Q: What is the target, and what are the two starting sequences?
Target sequence: MNVKTLVETYKTANPFTLADNLGIEYHYVDFPDKLKGRIVVDDEEPIILLNESIKETPMKYFVMGHELKHALDHSDLLGYYSLCYGGKGKLEREANDFAEELMYYFQKEIA
Starting binder, a nanobody: QVQLQESGGGLVQAGGSLRLSCAASGSGLTIASMGWYRQAPGKQRELVAVINIEGANYADSVKGRFTISRDNAKNTVYLQMDSLRPEDTAVYYCNAELWSRPDYGYWGQGTQVTVSS

Folding the sequences together gives this model.
Amino acid sequence: MNVKTLVETYKTANPFTLADNLGIEYHYVDFPDKLKGRIVVDDEEPIILLNESIKETPMKYFVMGHELKHALDHSDLLGYYSLCYGGKGKLEREANDFAEELMYYFQKEIA
Amino acid sequence: QVQLQESGGGLVQAGGSLRLSCAASGSGLTIASMGWYRQAPGKQRELVAVINIEGANYADSVKGRFTISRDNAKNTVYLQMDSLRPEDTAVYYCNAELWSRPDYGYWGQGTQVTVSS
Repeated sequence: MNVKTLVETYKTANPFTLADNLGIEYHYVDFPDKLKGRIVVDDEEPIILLNESIKETPMKYFVMGHELKHALDHSDLLGYYSLCYGGKGKLEREANDFAEELMYYFQKEIA
Repeated sequence: QVQLQESGGGLVQAGGSLRLSCAASGSGLTIASMGWYRQAPGKQRELVAVINIEGANYADSVKGRFTISRDNAKNTVYLQMDSLRPEDTAVYYCNAELWSRPDYGYWGQGTQVTVSS
């Protein structure tokens, strides 16, 4: 599902509000490293995990958008980032591109 | 790669005004935040103002006198400096951070602001 369709359907580009509307669960956790976020699957449902370290920064919006793409379009394909050696390259670029476009709409929404 | 170009610095009398501009250029540019820092001789560089998706934040020393604004279409940030004081004299540096590189800031070369008494 593309960014424009999501924003038009739910009338917002706020990635946290989009997750709520889509019924996608998310939690803040304390990751021990530079990992900002990830997807896990519990009982066939994607769950977004965000690092506590970004909770009080504007980067939470970008990371949430990135993980939202994984939750919507990547969780059914992969069983978590194992599609190919270096699979992080393509799917991570897709997630970053999605997040960047979402931030473009979100910045206009709150301007 | 991002290039930042500051303009608008100069000499002004105390109580006067200046407006600084900083234009960001580069391909595929999506900027998470832009801001202004300043450095007076013999002092550490300090934050003046920053603007991001959550709004604007100011150093206490400039609140009520300086206003940061952003034109996203032009990837340009402005600093309106009113009621200038001699202690505002410094080199003012533009800063930008991209969404794709959250821990890496880009810096301009700086523009001199001199406030005479």

A: The target is an ImmA/IrrE family metallo-endopeptidase, possibly just one domain of it. Residue numbers run sequentially along each chain shown, so the nanobody's don't follow an antibody numbering scheme. Every binding verdict here rests on computed scores for modelled interfaces; nothing has been measured in the lab.

Q: What does the site look like, and how does the starting nanobody meet it?

A: It is mostly helical. Target residues P58, M59, Y61, F62, M103, Y104, F106 and I110 offer greasy or aromatic surface, Q107 is polar, K60 and K108 are basic, and E56, D97 and E100 are acidic. In the starting model, the nanobody's I53 and W99 cover much of the greasy part, helped by N52, E54 and P102. E54 also forms a salt bridge with target K60, and the backbone of I31 hydrogen-bonds to target Q107.

Q: Take W99M, in CDR3. Does this mutation cost us anything in binding to the target?

A: Yes, binding is predicted to weaken, so the starting design remains the current lead. W99 packs against the target's P58, F62 and M103, while M99 has no reliably modelled placement. Methionine is greasy too, but it lacks tryptophan's broad aromatic ring, which may be what this patch needs.

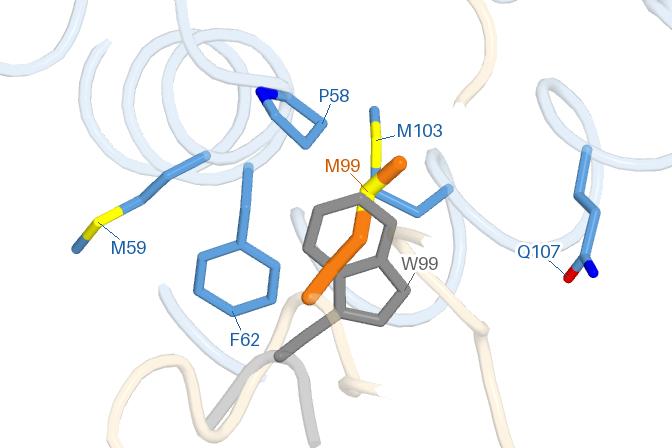
W99M, with the old side chain in gray, the new one in orange and target residues P58, M59, F62, M103 and Q107 in blue. The close-ups each come from a single predicted structure, whose polar contacts are dashed; some don't hold up in repeat predictions, and the text doesn't count them.

Q: Next, I31H+I53N, in CDR1 and CDR2. Estimate whether the double mutant improves, impairs, or maintains binding.

A: It likely impairs binding, by prediction, and the lead is unchanged. I31 contributes a backbone hydrogen bond to target Q107, and I53 packs against the target's Y61, F106, Q107 and I110. Neither replacement is placed with confidence. Polar asparagine probably suits that largely greasy surface poorly, but the pair doesn't show which mutation does the harm.

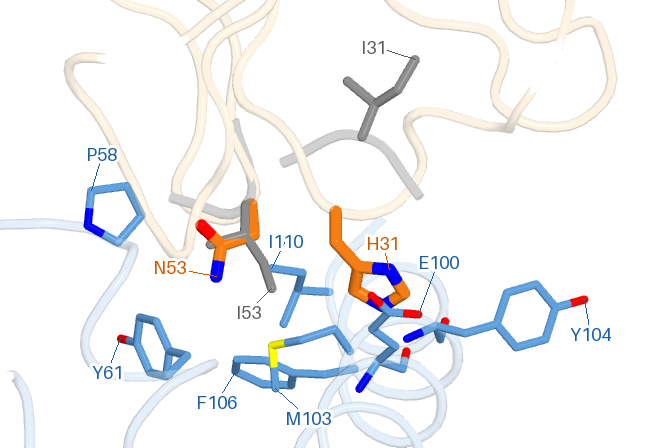
I31H+I53N laid onto the earlier design's pose, near target residues P58, Y61, E100, M103, Y104, F106 and I110.

Q: Now L29R, in CDR1. When comparing with the current lead, does this mutant have improved binding to the target?

A: Yes, predicted binding is far better, and L29R becomes the current lead. L29 has no steady contact with the target. R29 forms salt bridges with target D97 and E100 and packs against E100, a natural match of positive to negative charge. Neighboring T30 also gains hydrogen bonds to E100, through both its backbone and its side chain, and packs on target Y104. N52 loses its packing on target P58, evidently a small price.

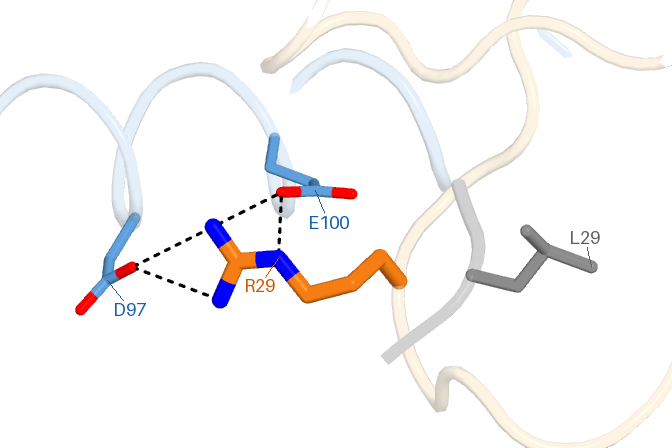
L29R beside target residues D97 and E100.

Q: On that lead, assess whether S100F, in CDR3, damages binding to the target.

A: It does; binding is predicted to suffer, and the lead stays. S100 only grazes the target's F62 and E100, and F100 does no more. The large aromatic side chain seems to add bulk without earning any firmer contact.

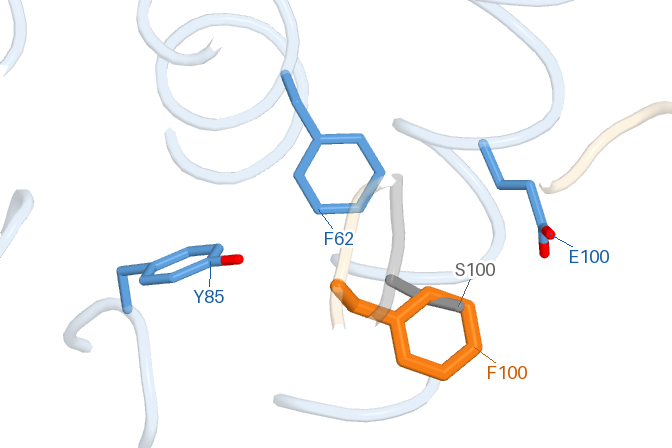
S100F near target residues F62, Y85 and E100.

Q: Describe the change in predicted affinity resulting from T30I+A32T, both in CDR1.

A: Predicted affinity falls sharply, and the lead is kept. T30 holds target E100 with backbone and side-chain hydrogen bonds and packs on E100 and Y104; A32 has only slight contact with target Q107. Neither new residue has a trustworthy position in the model. Isoleucine's side chain can't hydrogen-bond, a plausible part of the loss, though A32T isn't tested separately.

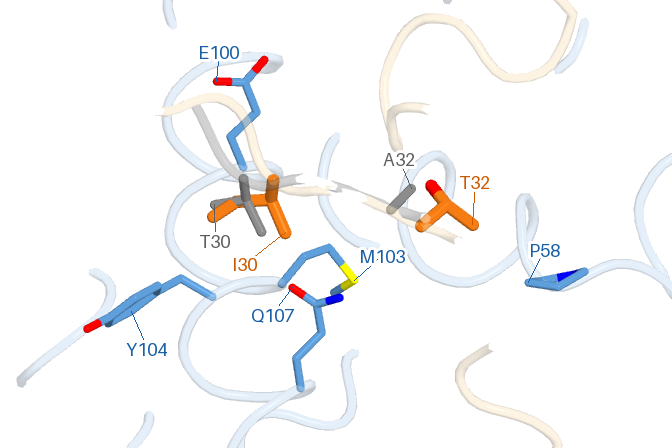
T30I+A32T around target residues P58, E100, M103, Y104 and Q107.

Q: Back to CDR3 with W99Q. Does it cost us anything in binding to the target?

A: Yes, a great deal of binding is predicted to be lost, and the lead stands. In this lead W99 packs against the target's P58, F62, M103 and Q107 and hydrogen-bonds to Q107. The model gives Q99 no dependable placement. Glutamine can hydrogen-bond, but it has no aromatic surface. W99M lacks that surface too, so both results fit a need for the ring.

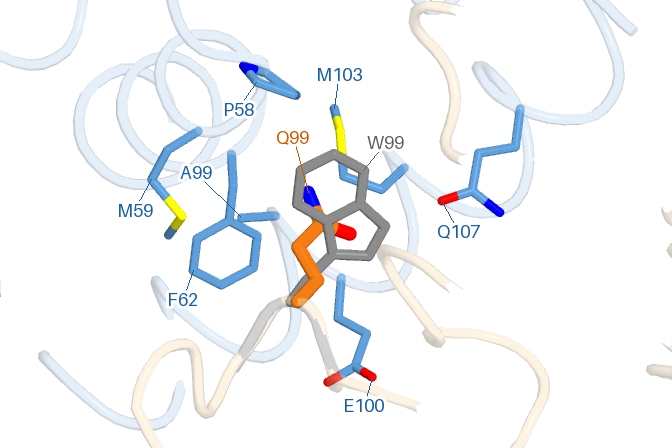
W99Q laid onto the earlier design's pose, with target residues P58, M59, F62, A99, E100, M103 and Q107.

Q: For N52R, in CDR2, estimate whether the mutation improves, impairs, or maintains binding.

A: It likely impairs binding severely, according to the prediction, so the lead doesn't change. N52 has just a light contact with target P58, and R52 can't be placed confidently. A long, charged side chain may fit poorly beside a nonpolar proline, but so slight a contact doesn't explain so large a loss.

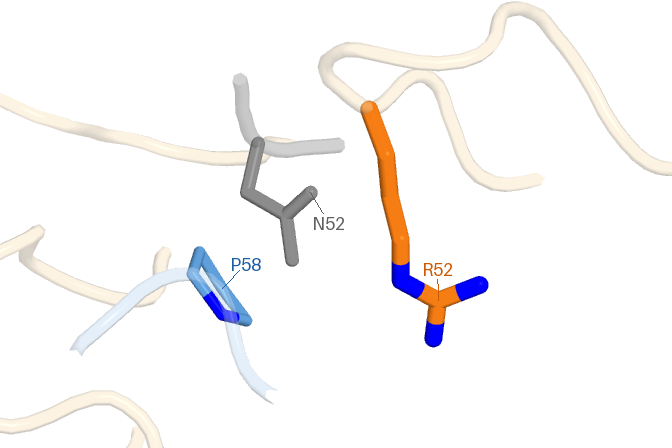
N52R beside target residue P58.

Q: What about E54M, also in CDR2? When comparing with the current lead, has the mutant improved binding?

A: Yes, binding is predicted to improve, and E54M joins L29R in the current lead. In the previous lead E54 packs on target P58 alone; M54 covers the target's E56, T57 and P58. An uncharged, greasy side chain probably suits the proline better than an acid does. N52 also regains its packing on P58.

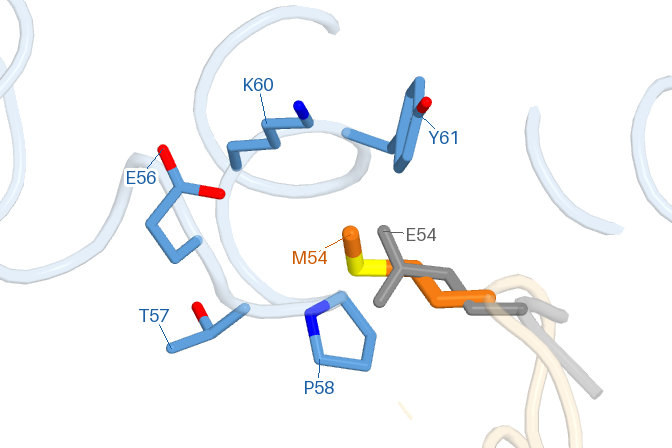
E54M near target residues E56, T57, P58, K60 and Y61.

Q: Assess whether I31F+A56T, in CDR1 and CDR2, damages binding to the target.

A: It does; predicted binding suffers, and the lead holds its place. F31 keeps the backbone hydrogen bond to target Q107, and position 56 has no steady contact before or after. The visible losses are nearby: R29 no longer packs on target E100, and T30 loses its backbone hydrogen bond to E100 and its packing on Y104. W99 gains target M59. Phenylalanine's extra bulk may disturb its neighbors, but the two mutations aren't separated.

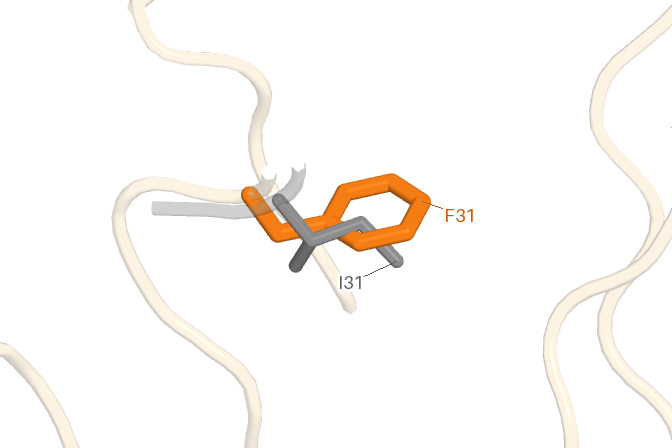
I31F, with no target residue close enough to be drawn.

Q: Describe the change in predicted affinity resulting from R29Y+A32L, both in CDR1.

A: Predicted affinity drops steeply, and the lead is retained. R29's salt bridges to target D97 and E100 disappear, leaving Y29 with a faint touch on E100. L32 gains packing on target P58, and W99 gains M59, yet neither makes up the difference. Losing the positive charge is the likeliest reason, though A32L could contribute.

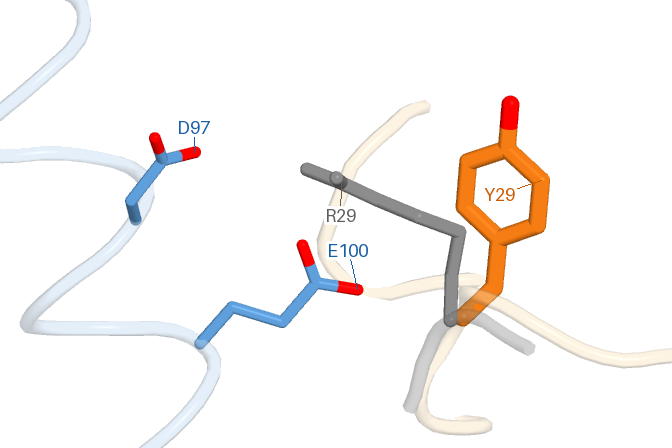
R29Y beside target residues D97 and E100.

Q: Does I53V, in CDR2, cost us anything in binding to the target?

A: No real cost; predicted binding holds about level, and the lead isn't replaced. V53 still packs on the target's P58, Y61, Q107 and I110 but gives up F106, while T30 loses Y104. Valine is smaller but equally greasy, which may be why so little changes.

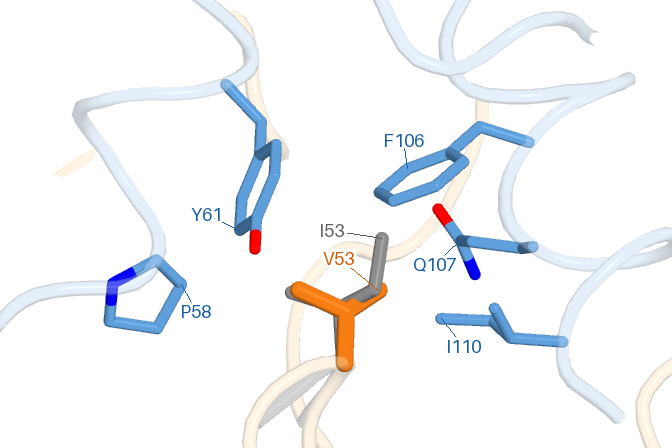
I53V among target residues P58, Y61, F106, Q107 and I110.

Q: Estimate whether A32S, in CDR1, improves, impairs, or maintains binding.

A: It likely maintains binding, by prediction, and the lead stays put. Alanine and serine are both small, and either one makes only glancing contact with target Q107.

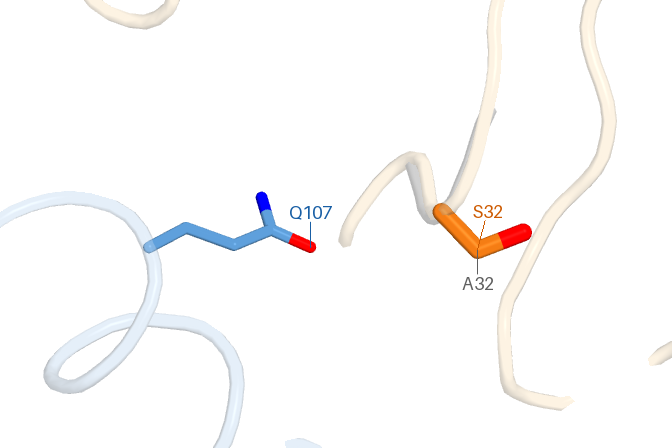
A32S near target residue Q107.

Q: Now I53V+S100T, joining CDR2 and CDR3. When comparing with the current lead, is binding to the target improved?

A: Yes, binding is predicted to be better, and both mutations enter the current lead. V53 keeps all of I53's contacts here, including target F106. T100 packs properly on the target's F62 and E100, where S100 merely grazes them. W99 gains target M59 as P102 loses it. Since I53V alone is about level, the gain points to threonine's slightly larger side chain, either by itself or in combination with V53.

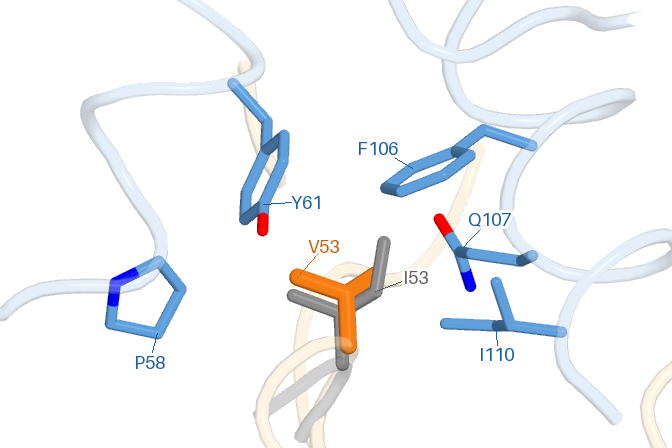
I53V, from the I53V+S100T mutant, among target residues P58, Y61, F106, Q107 and I110.

Q: Assess whether A32M, in CDR1, damages binding to the target.

A: It doesn't; predicted binding is stable, with no gain to change the lead. M32 reaches target P58 and M59, as a longer greasy side chain can, but T30's side chain loses its hydrogen bond to the backbone of target E100. The gain and the loss may cancel out.

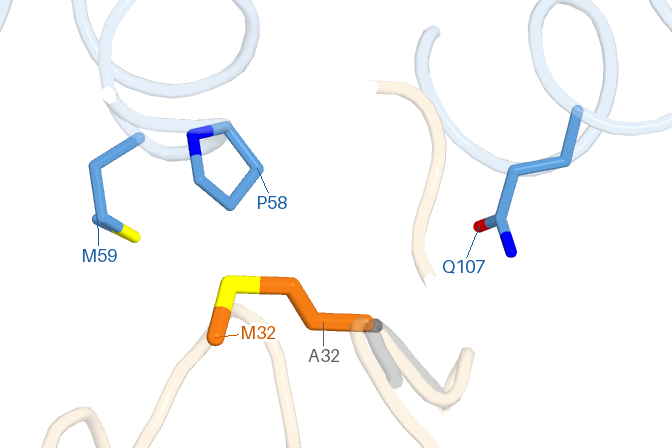
A32M near target residues P58, M59 and Q107.

Q: Describe the change in predicted affinity resulting from S33E, in CDR1.

A: Predicted affinity holds about steady, and the lead remains. Neither S33 nor E33 has a steady contact with the target, so the added negative charge probably has little to act on.

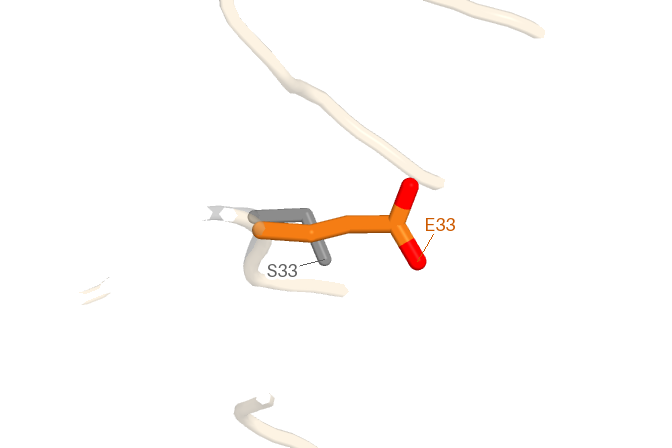
S33E, with no target residue close enough to be drawn.

Q: Does A32M+E97K, in CDR1 and CDR3, cost us anything in binding to the target?

A: No clear cost; binding is predicted to stay about the same, and so does the lead. M32 again packs on target P58 and M59, and P102 gains M59. Against that, T30's side chain loses its hydrogen bond to E100's backbone, and T100 no longer packs on E100. Position 97 has no steady target contact with either residue, so its change of charge shows no evident benefit.

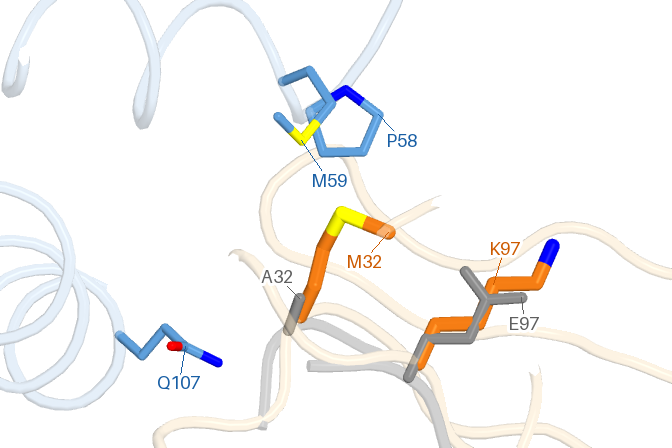
A32M+E97K near target residues P58, M59 and Q107.

Q: And T100P, in CDR3: estimate whether it improves, impairs, or maintains binding.

A: It likely impairs binding badly, by prediction, so the lead is kept. P100 still packs on target F62 and adds a backbone hydrogen bond to target Y85, while P102 gains M59. However, packing on E100 is gone, along with T30's side-chain hydrogen bond to E100's backbone and W99's packing on Q107. Proline's rigidity may upset this loop.

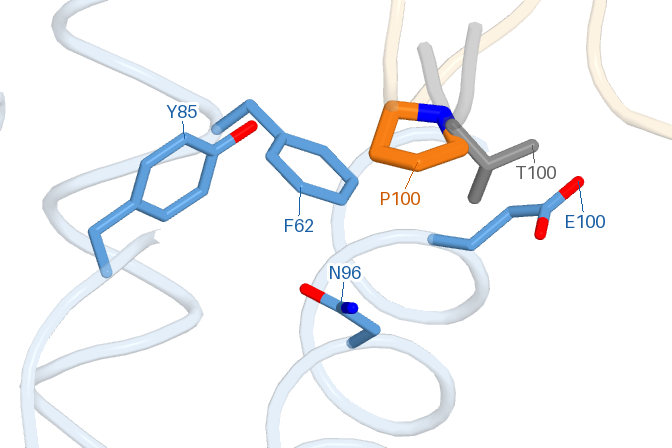
T100P near target residues F62, Y85, N96 and E100.

Q: Which design comes out on top, then?

A: The best is the lead carrying L29R+I53V+E54M+S100T, predicted to bind far better than the start.
Final nanobody: QVQLQESGGGLVQAGGSLRLSCAASGSGRTIASMGWYRQAPGKQRELVAVINVMGANYADSVKGRFTISRDNAKNTVYLQMDSLRPEDTAVYYCNAELWTRPDYGYWGQGTQVTVSS

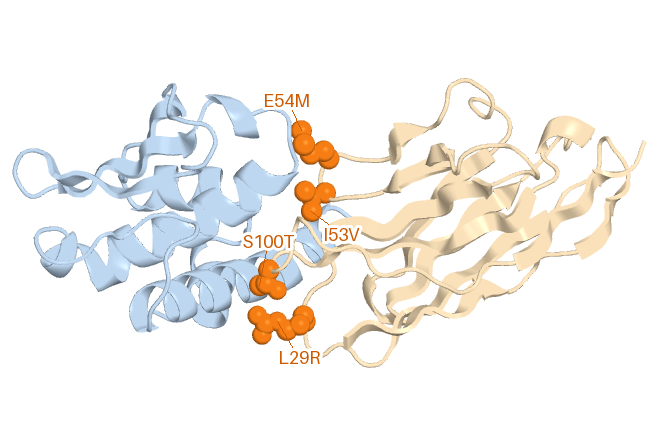
The whole final complex, with the target in pale blue, the nanobody in pale orange and the side chains that differ from the start as orange spheres.

Q: So what does this target want from a binder?

A: The predictions favor a positive charge at 29, where arginine meets target E100, and threonine at 30, which hydrogen-bonds to the same residue. At 99 they favor tryptophan, spread over P58, M59, F62, M103 and Q107; methionine and glutamine both fall short. Position 53 wants a greasy side chain, isoleucine or valine, against P58, Y61, F106, Q107 and I110. Methionine suits 54, beside P58, better than glutamate does.

At 100, threonine looks best, though it is tested only together with I53V; phenylalanine and proline are better avoided. Keep asparagine at 52 rather than arginine. I31's backbone hydrogen bond to Q107 recurs, but its side chain is never tested alone. Position 32 tolerates serine or methionine without gaining from them, and glutamate at 33 changes little. The warnings about T30I, I53N and R29Y come from double mutants, so they carry some doubt.